The target was a cold shock domain-containing protein from Nocardia.

Target sequence: MHAEGVRTAQGRIWRWNRKRATGIVMSTTDDQIWFGLDSLRGRNFDDINLGDAVEVEYEFAQQDSHSLRAVRITWIDN

Starting minibinder sequence: SVEALFREFRRKGFEGGYAEFARAVRLFWSTPSLRDKKRLLRFMRYLVEREKNPEERKTMVSAYRAALEEVRALQ

Modelled complex:
Amino acid sequence: MHAEGVRTAQGRIWRWNRKRATGIVMSTTDDQIWFGLDSLRGRNFDDINLGDAVEVEYEFAQQDSHSLRAVRITWIDN
Amino acid sequence: SVEALFREFRRKGFEGGYAEFARAVRLFWSTPSLRDKKRLLRFMRYLVEREKNPEERKTMVSAYRAALEEVRALQ
């Protein structure tokens, strides 16, 4: 049985580094959710822009104080 | 580490997918070694060429291109 700590939020792409394939989603509740390549499956980097509306599935990461890590990002078109 | 990644890859019979690719990307941007970056870039290309899932492959190609640009800039 895997952990059940995954949560969902809506937000916008706030930071994006296309070289490192990393960034931050700023949620509607002002949580900063770090993301990396693991959460970007199916997305072309040319289609990732600051301000994009997204839904993000995320978890608490045990390793650092910025602690929220995206598992999956889904873009909200329009 | 880079060596741990390649040891695991060899142990699995030269098989790997998106998770191994993502790990290679993280290592690529964390290592200062151009030699290791080139090794990781070849590994990334190998995984891209074998990826059957078109959605995953699309994302992997984007990350591979970014890494390729970096190696070209360093040479």
């Amino acid at each position: 049985m895997h952990a059940e700590g995954v949560r969902t939020a809506q937000g916008r792409i706030w930071r994006w580094n296309r070289k490192r394939a990393t960034g931050i989603v700023m949620s509607t509740t002002d949580d900063q959710i770090w993301f990396g390549l693991d959460s970007l499956r199916g997305r072309n980097f040319d289609d990732i822009n600051l301000g994009d509306a997204v839904e993000v599935e995320y978890e608490f990461a045990q390793q650092d104080s910025h602690s929220l890590r995206a598992v999956r990002i889904t873009w909200i078109d329009n | 580490s880079v060596e741990a990644l390649f040891r695991e890859f060899r142990r699995k019979g030269f098989e790997g997918g998106y998770a191994e690719f993502a790990r290679a990307v993280r290592l690529f941007w964390s290592t200062p070694s151009l030699r290791d970056k080139k090794r990781l870039l070849r590994f990334m290309r190998y995984l891209v060429e074998r990826e059957k899932n078109p959605e995953e492959r699309k994302t992997m190609v984007s990350a591979y291109r970014a890494a390729l640009e970096e190696v070209r800039a360093l040479q």

All structures and outcomes described here were predicted computationally, and none was tested by experiment.

## Trial 1: T59I+S62E

In the binder's fourth helix, T59 hydrogen-bonded to the backbone of target L40, G42 and R43, and S62 to that of target F45. The double mutant outperformed the starting design in silico and became the reference, the design on which further mutations were built. I59 exchanged the hydrogen bonds for packing against target G42, R43 and F45, while E62 lay against F45 and formed a salt bridge with target R18. This charge pair may have offset the lost bonds, although neither mutation was tested alone.

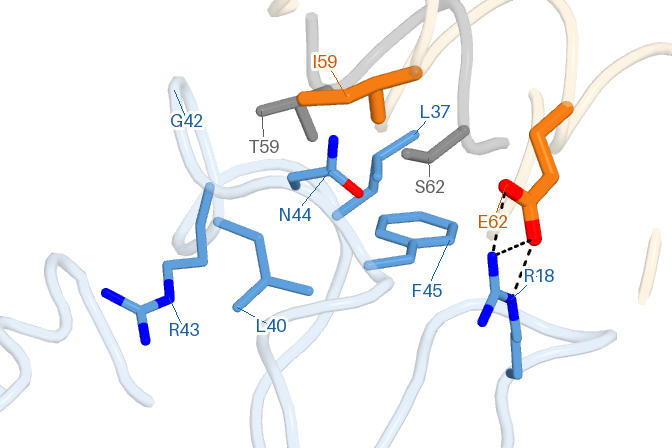
T59I+S62E near target R18, G42, R43 and F45, with old side chains in gray, new ones in orange and target residues in blue. These views use one predicted model apiece and draw its polar contacts as dashes; some don't hold up in repeat predictions, and the text doesn't count them.

## Trial 2: E62F+A63K

Binder E62 paired with target R18, and binder A63 only grazed target L37. With phenylalanine and lysine in their places, computed binding went down sharply. No reliable binding mode emerged, but removing an acid and adding a base plausibly made the helix a poor match for this arginine-rich surface.

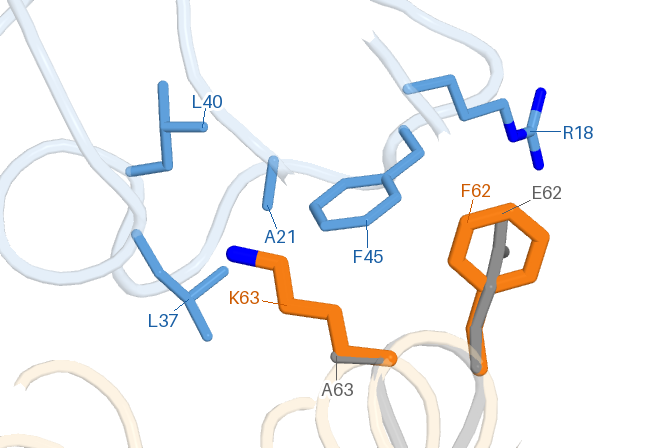
E62F+A63K overlaid on the reference pose, near target R18, L37 and F45.

## Trial 3: E56D+E70Q

Binder E56 and E70 formed salt bridges with target R41 and K19, respectively. Shortening the first and neutralizing the second left computed binding essentially unchanged, and the reference was retained. D56 kept its bridge, Q70 hydrogen-bonded to K19, and binder Y18 gained a bond to the R41 backbone. Both target residues thus still had polar partners, which may explain the tolerance.

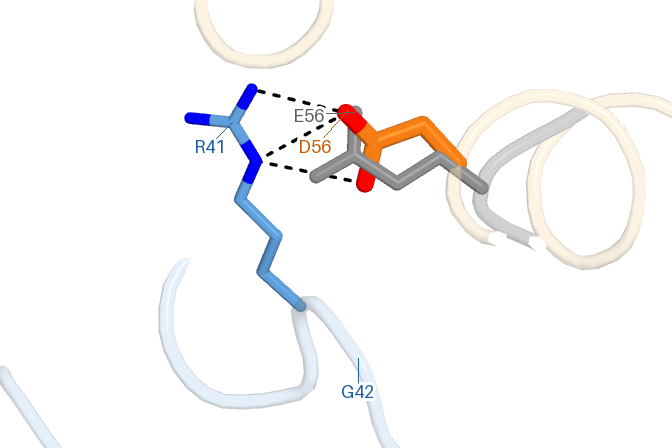
E56D beside target R41 and G42.

## Trial 4: E62R+E70P

This trial replaced the binder glutamates that paired with target R18 and K19. The variant was a far poorer predicted binder and could not be placed on the target with confidence. Arginine may have repelled R18, while proline, which lacks a backbone amide hydrogen, may have disturbed the fourth helix.

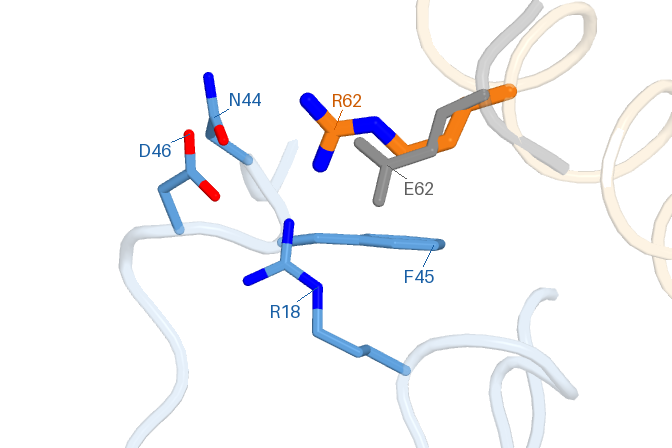
E62R near target R18, N44, F45 and D46.

## Trial 5: Y18R+K58R

Y18, in the binder's second helix, rested against target L37 and R41 and hydrogen-bonded to the L37 backbone; binder K58 brushed target N44. Changing both to arginine was expected to reduce affinity greatly. The modelled complex was too uncertain to interpret, though exchanging an aromatic ring for a positive charge beside target R41 was a likely liability.

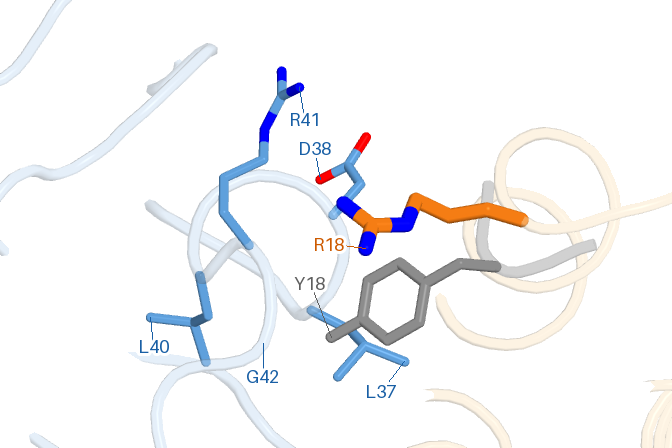
Binder mutation Y18R near target L37, L40 and R41.

## Trial 6: K58T

Binder K58, with its marginal contact to target N44, was next mutated alone. The threonine variant was superior by the score and became the reference. T58 made no persistent contact with the target, so the contacts did not explain the gain. One possibility is that removing a positive charge eased longer-range repulsion from the basic site.

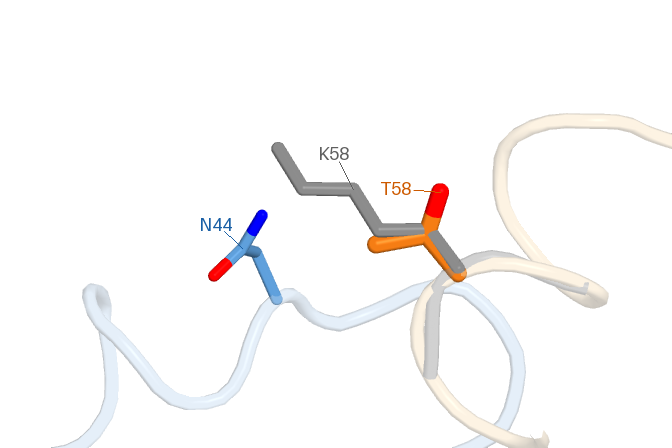
K58T with target N44.

## Trial 7: A22V+A66D

Two binder alanines lay at the interface, A22 against target L37 and D38, and A66 against target K19. The double mutant underperformed by a wide margin in silico and yielded no dependable pose. Branched valine may have crowded a close-fitting site, or aspartate, a poor helix former, may have cost more than it gained near K19. The trial could not separate these effects.

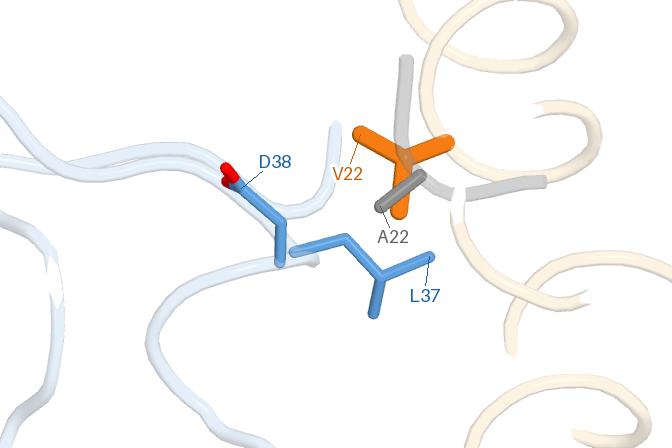
A22V beside target L37 and D38.

## Trial 8: F9Y

F9, in the binder's first helix, had no lasting contact with the target. Adding a hydroxyl gave an equivalent predicted binder, and the mutation was not kept. Y9 likewise stayed out of the interface, which probably accounted for the lack of effect.

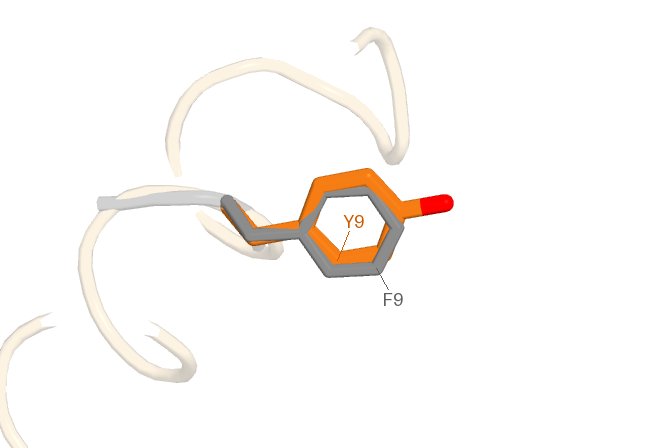
F9Y, with no target residue near enough to be drawn.

## Trial 9: E56D

Binder E56, which packed against target R41 and formed a salt bridge with it, was now shortened on its own. Computed binding held steady, and the reference kept its glutamate. D56 preserved both interactions, suggesting that either acid was long enough to reach the flexible arginine.

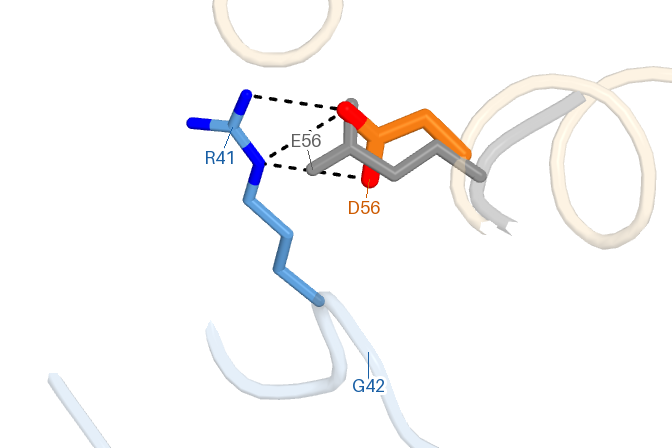
E56D next to target R41 and G42.

## Trial 10: G16D+Y64F

Neither G16, in a binder loop, nor Y64, in the fourth helix, engaged the target consistently. Together the mutations were expected to enhance affinity, and both entered the reference. D16 formed a salt bridge with target R41, joining binder E56 as an acidic partner, whereas F64 remained out of contact. The new bridge was the likelier cause, although an effect of F64 on the binder's own packing could not be excluded.

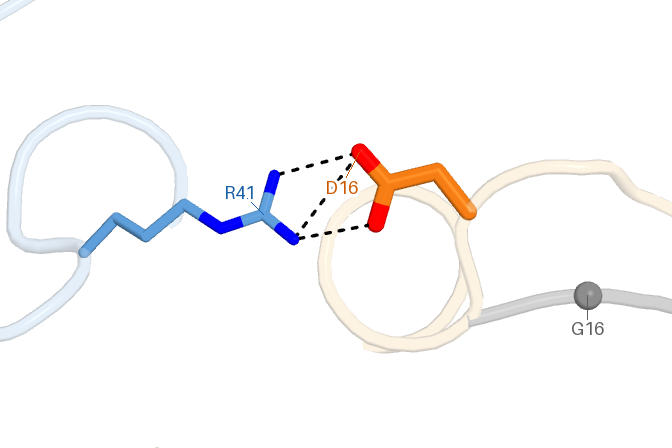
G16D beside target R41, with the parent binder overlaid on the variant's pose.

## Trial 11: I59M

Binder I59 lay against the target loop at G42, R43 and F45. Methionine performed on a par with it in silico and was not adopted. The longer side chain also reached target L40 and R41, but the wider contact may have been offset by the cost of ordering a more flexible residue.

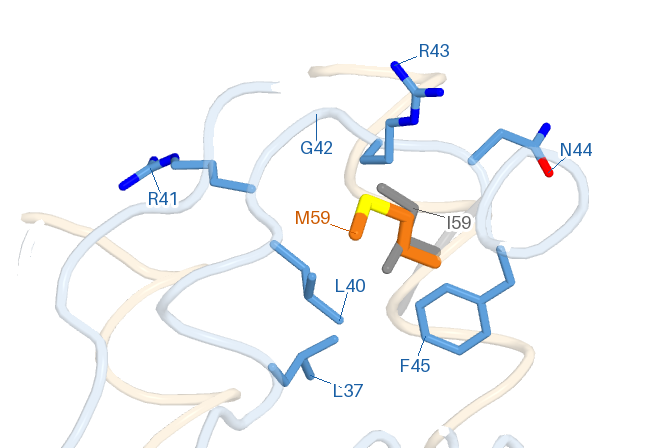
I59M along the target loop from L40 to F45.

## Trial 12: Y18W+A66N

Binder Y18 contacted target L37 and R41 and bonded to the L37 backbone, while binder A66 touched target K19. Computed binding went up with the two mutations, and the variant became the reference. W18 preserved the tyrosine's interactions and extended to target L40; N66 added a hydrogen bond to the K19 backbone. Either could have helped, since indole offers a broader surface while still donating a hydrogen bond, and an amide can bond where alanine's methyl cannot.

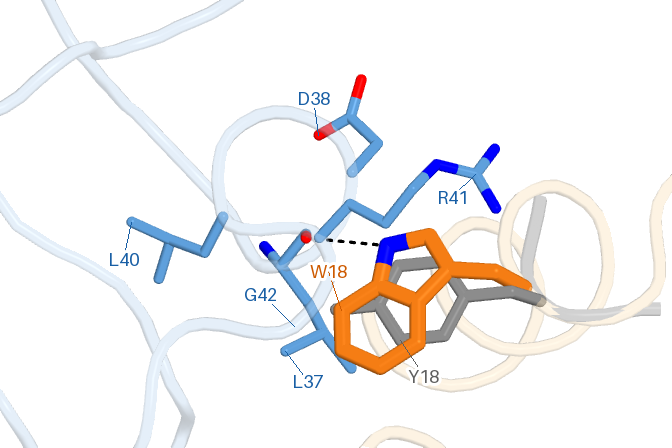
Y18W among target L37, L40 and R41.

## Trial 13: I59T

Binder I59, now packed along target G42, R43, N44 and F45, was returned to the original threonine. The two were comparable by the score, so isoleucine stayed. T59 regained hydrogen bonds to the G42 and R43 backbone, and binder N66 shifted its backbone bond from target K19 to R18. Polar bonding and nonpolar packing appeared interchangeable here, hinting that S62E had mattered more in the first trial, albeit in a different background.

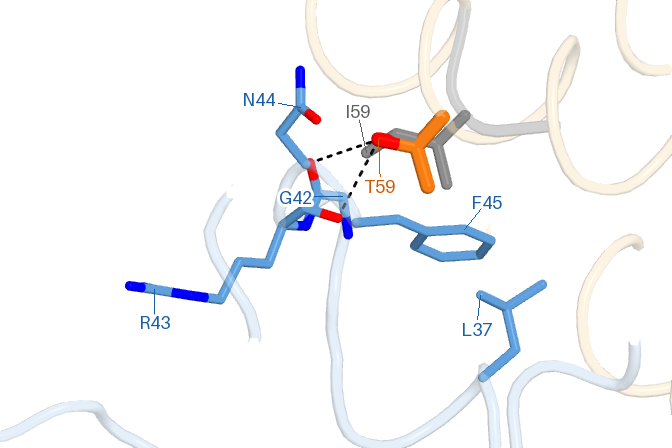
I59T near target G42, R43, N44 and F45.

## Trial 14: E62D+E70L

Binder E62 and E70 still formed salt bridges with target R18 and K19. Their replacement by aspartate and leucine was expected to leave affinity about the same, and neither was carried forward. D62 maintained the R18 bridge and the contact with target F45, whereas L70 disengaged. The K19 bridge therefore seemed dispensable, though new contacts from binder A63 to F45 and binder N66 to the R18 backbone may have compensated.

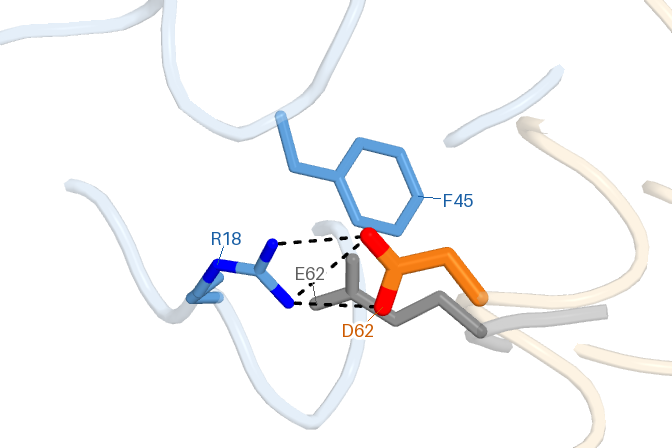
E62D with target R18 and F45.

## Trial 15: N66Y

Binder N66 rested on target K19 and hydrogen-bonded to its backbone. Tyrosine made neither a better nor a poorer predicted binder, and the reference stood. Y66 packed against target R18 and K19 and hydrogen-bonded to R18, while binder E70 lost its bridge to K19. The gains and losses apparently cancelled.

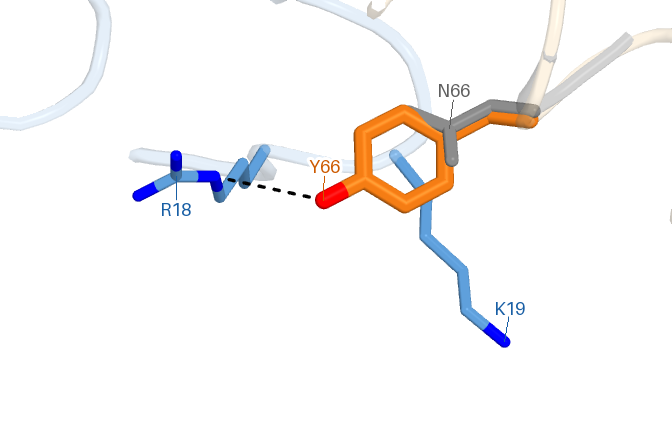
N66Y beside target R18 and K19.

## Trial 16: V25Y+E62W

V25, in the binder's second helix, touched target L37, and binder E62 engaged target R18 and F45. With aromatic residues at both positions, the variant was inferior by the score. Y25 added contact with target R20 and a bond to the target K19 backbone; W62 lay against R18 and F45 but could not form the salt bridge. The extra packing probably failed to repay that loss, although Y25 may have carried its own cost.

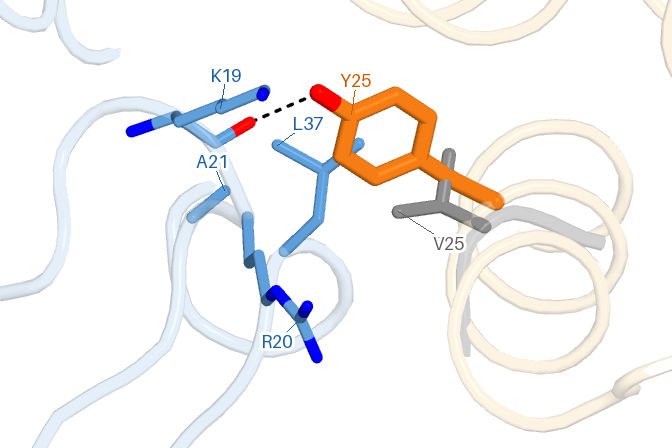
V25Y near target K19, R20 and L37.

## Trial 17: E62L+N66Q

Binder E62, the partner of target R18 and F45, was mutated together with binder N66, which bonded to the target K19 backbone. Computed binding went down steeply. L62 made no sustained target contact, and Q66 touched K19 without the hydrogen bond. Losing both polar links to the same target loop was the likely cause, consistent with the other setbacks in which position 62 lost its acid.

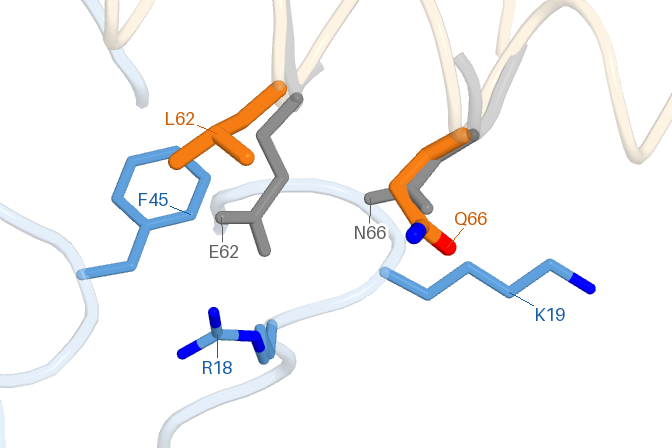
E62L+N66Q near target R18, K19 and F45.

## Trial 18: W18K+I59P

Binder W18 covered target L37, L40 and R41, and binder I59 lined the target loop from G42 to F45. The double mutant severely underperformed the reference in silico. Binder K18 only skimmed target D38, P59 retained contact with G42 and F45, and binder D16 and E56 both lost their bridges to R41. Loss of the aromatic ring, added positive charge and a proline within a helix could each have loosened this region.

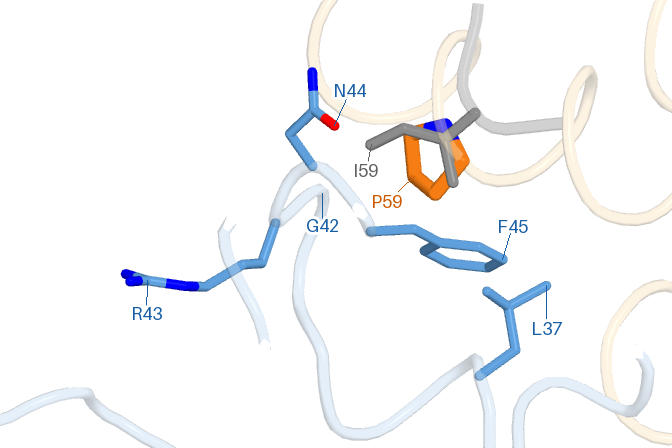
I59P beside target G42, R43, N44 and F45.

## The resulting design

The best design arose in trial 12 and carried G16D+Y18W+K58T+T59I+S62E+Y64F+A66N. It was a far better predicted binder than the starting design, and its interface was modelled with confidence.

Final sequence: SVEALFREFRRKGFEDGWAEFARAVRLFWSTPSLRDKKRLLRFMRYLVEREKNPEERTIMVEAFRNALEEVRALQ

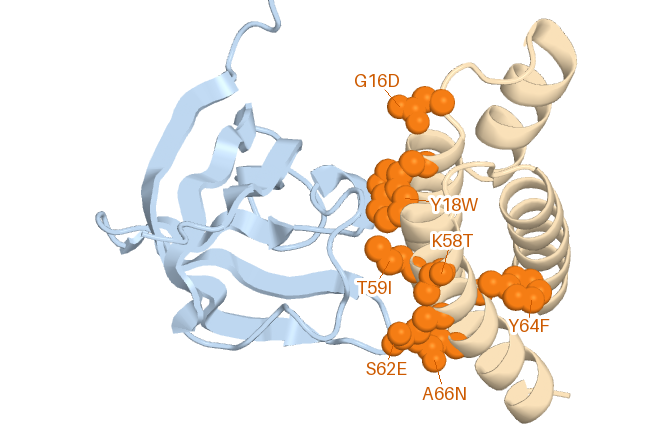
The final complex, with the target in pale blue, the binder in pale orange and side chains that differ from the start as orange spheres.

The predictions favored a binder with a nonpolar center flanked by acids. In the binder's second helix, F21, A22 and V25 gathered around target L37, together with an aromatic hydrogen-bond donor at position 18, while W29 lay against target K19 and R20. Acids at binder positions 16 and 56 paired with target R41, and another at 62 paired with target R18 while touching F45; glutamate and aspartate both served at 56 and 62. Other binder positions were more permissive. Isoleucine, methionine or threonine at 59 fitted the target loop around G42 and F45, asparagine or tyrosine at 66 suited target K19, and position 70 did not appear to need its charge. At 58, threonine was preferred to lysine.

The predictions disfavored adding positive charge toward this basic site, replacing the acid at binder position 62 with a hydrophobic or basic residue, removing the aromatic ring at 18, placing proline in the fourth helix, and combining A22V with A66D. Each of these cautions rested on paired mutations, so the most consistent were those that recurred: keep an aromatic residue at 18 and an acid at 62, and keep new basic residues and prolines away from the interface.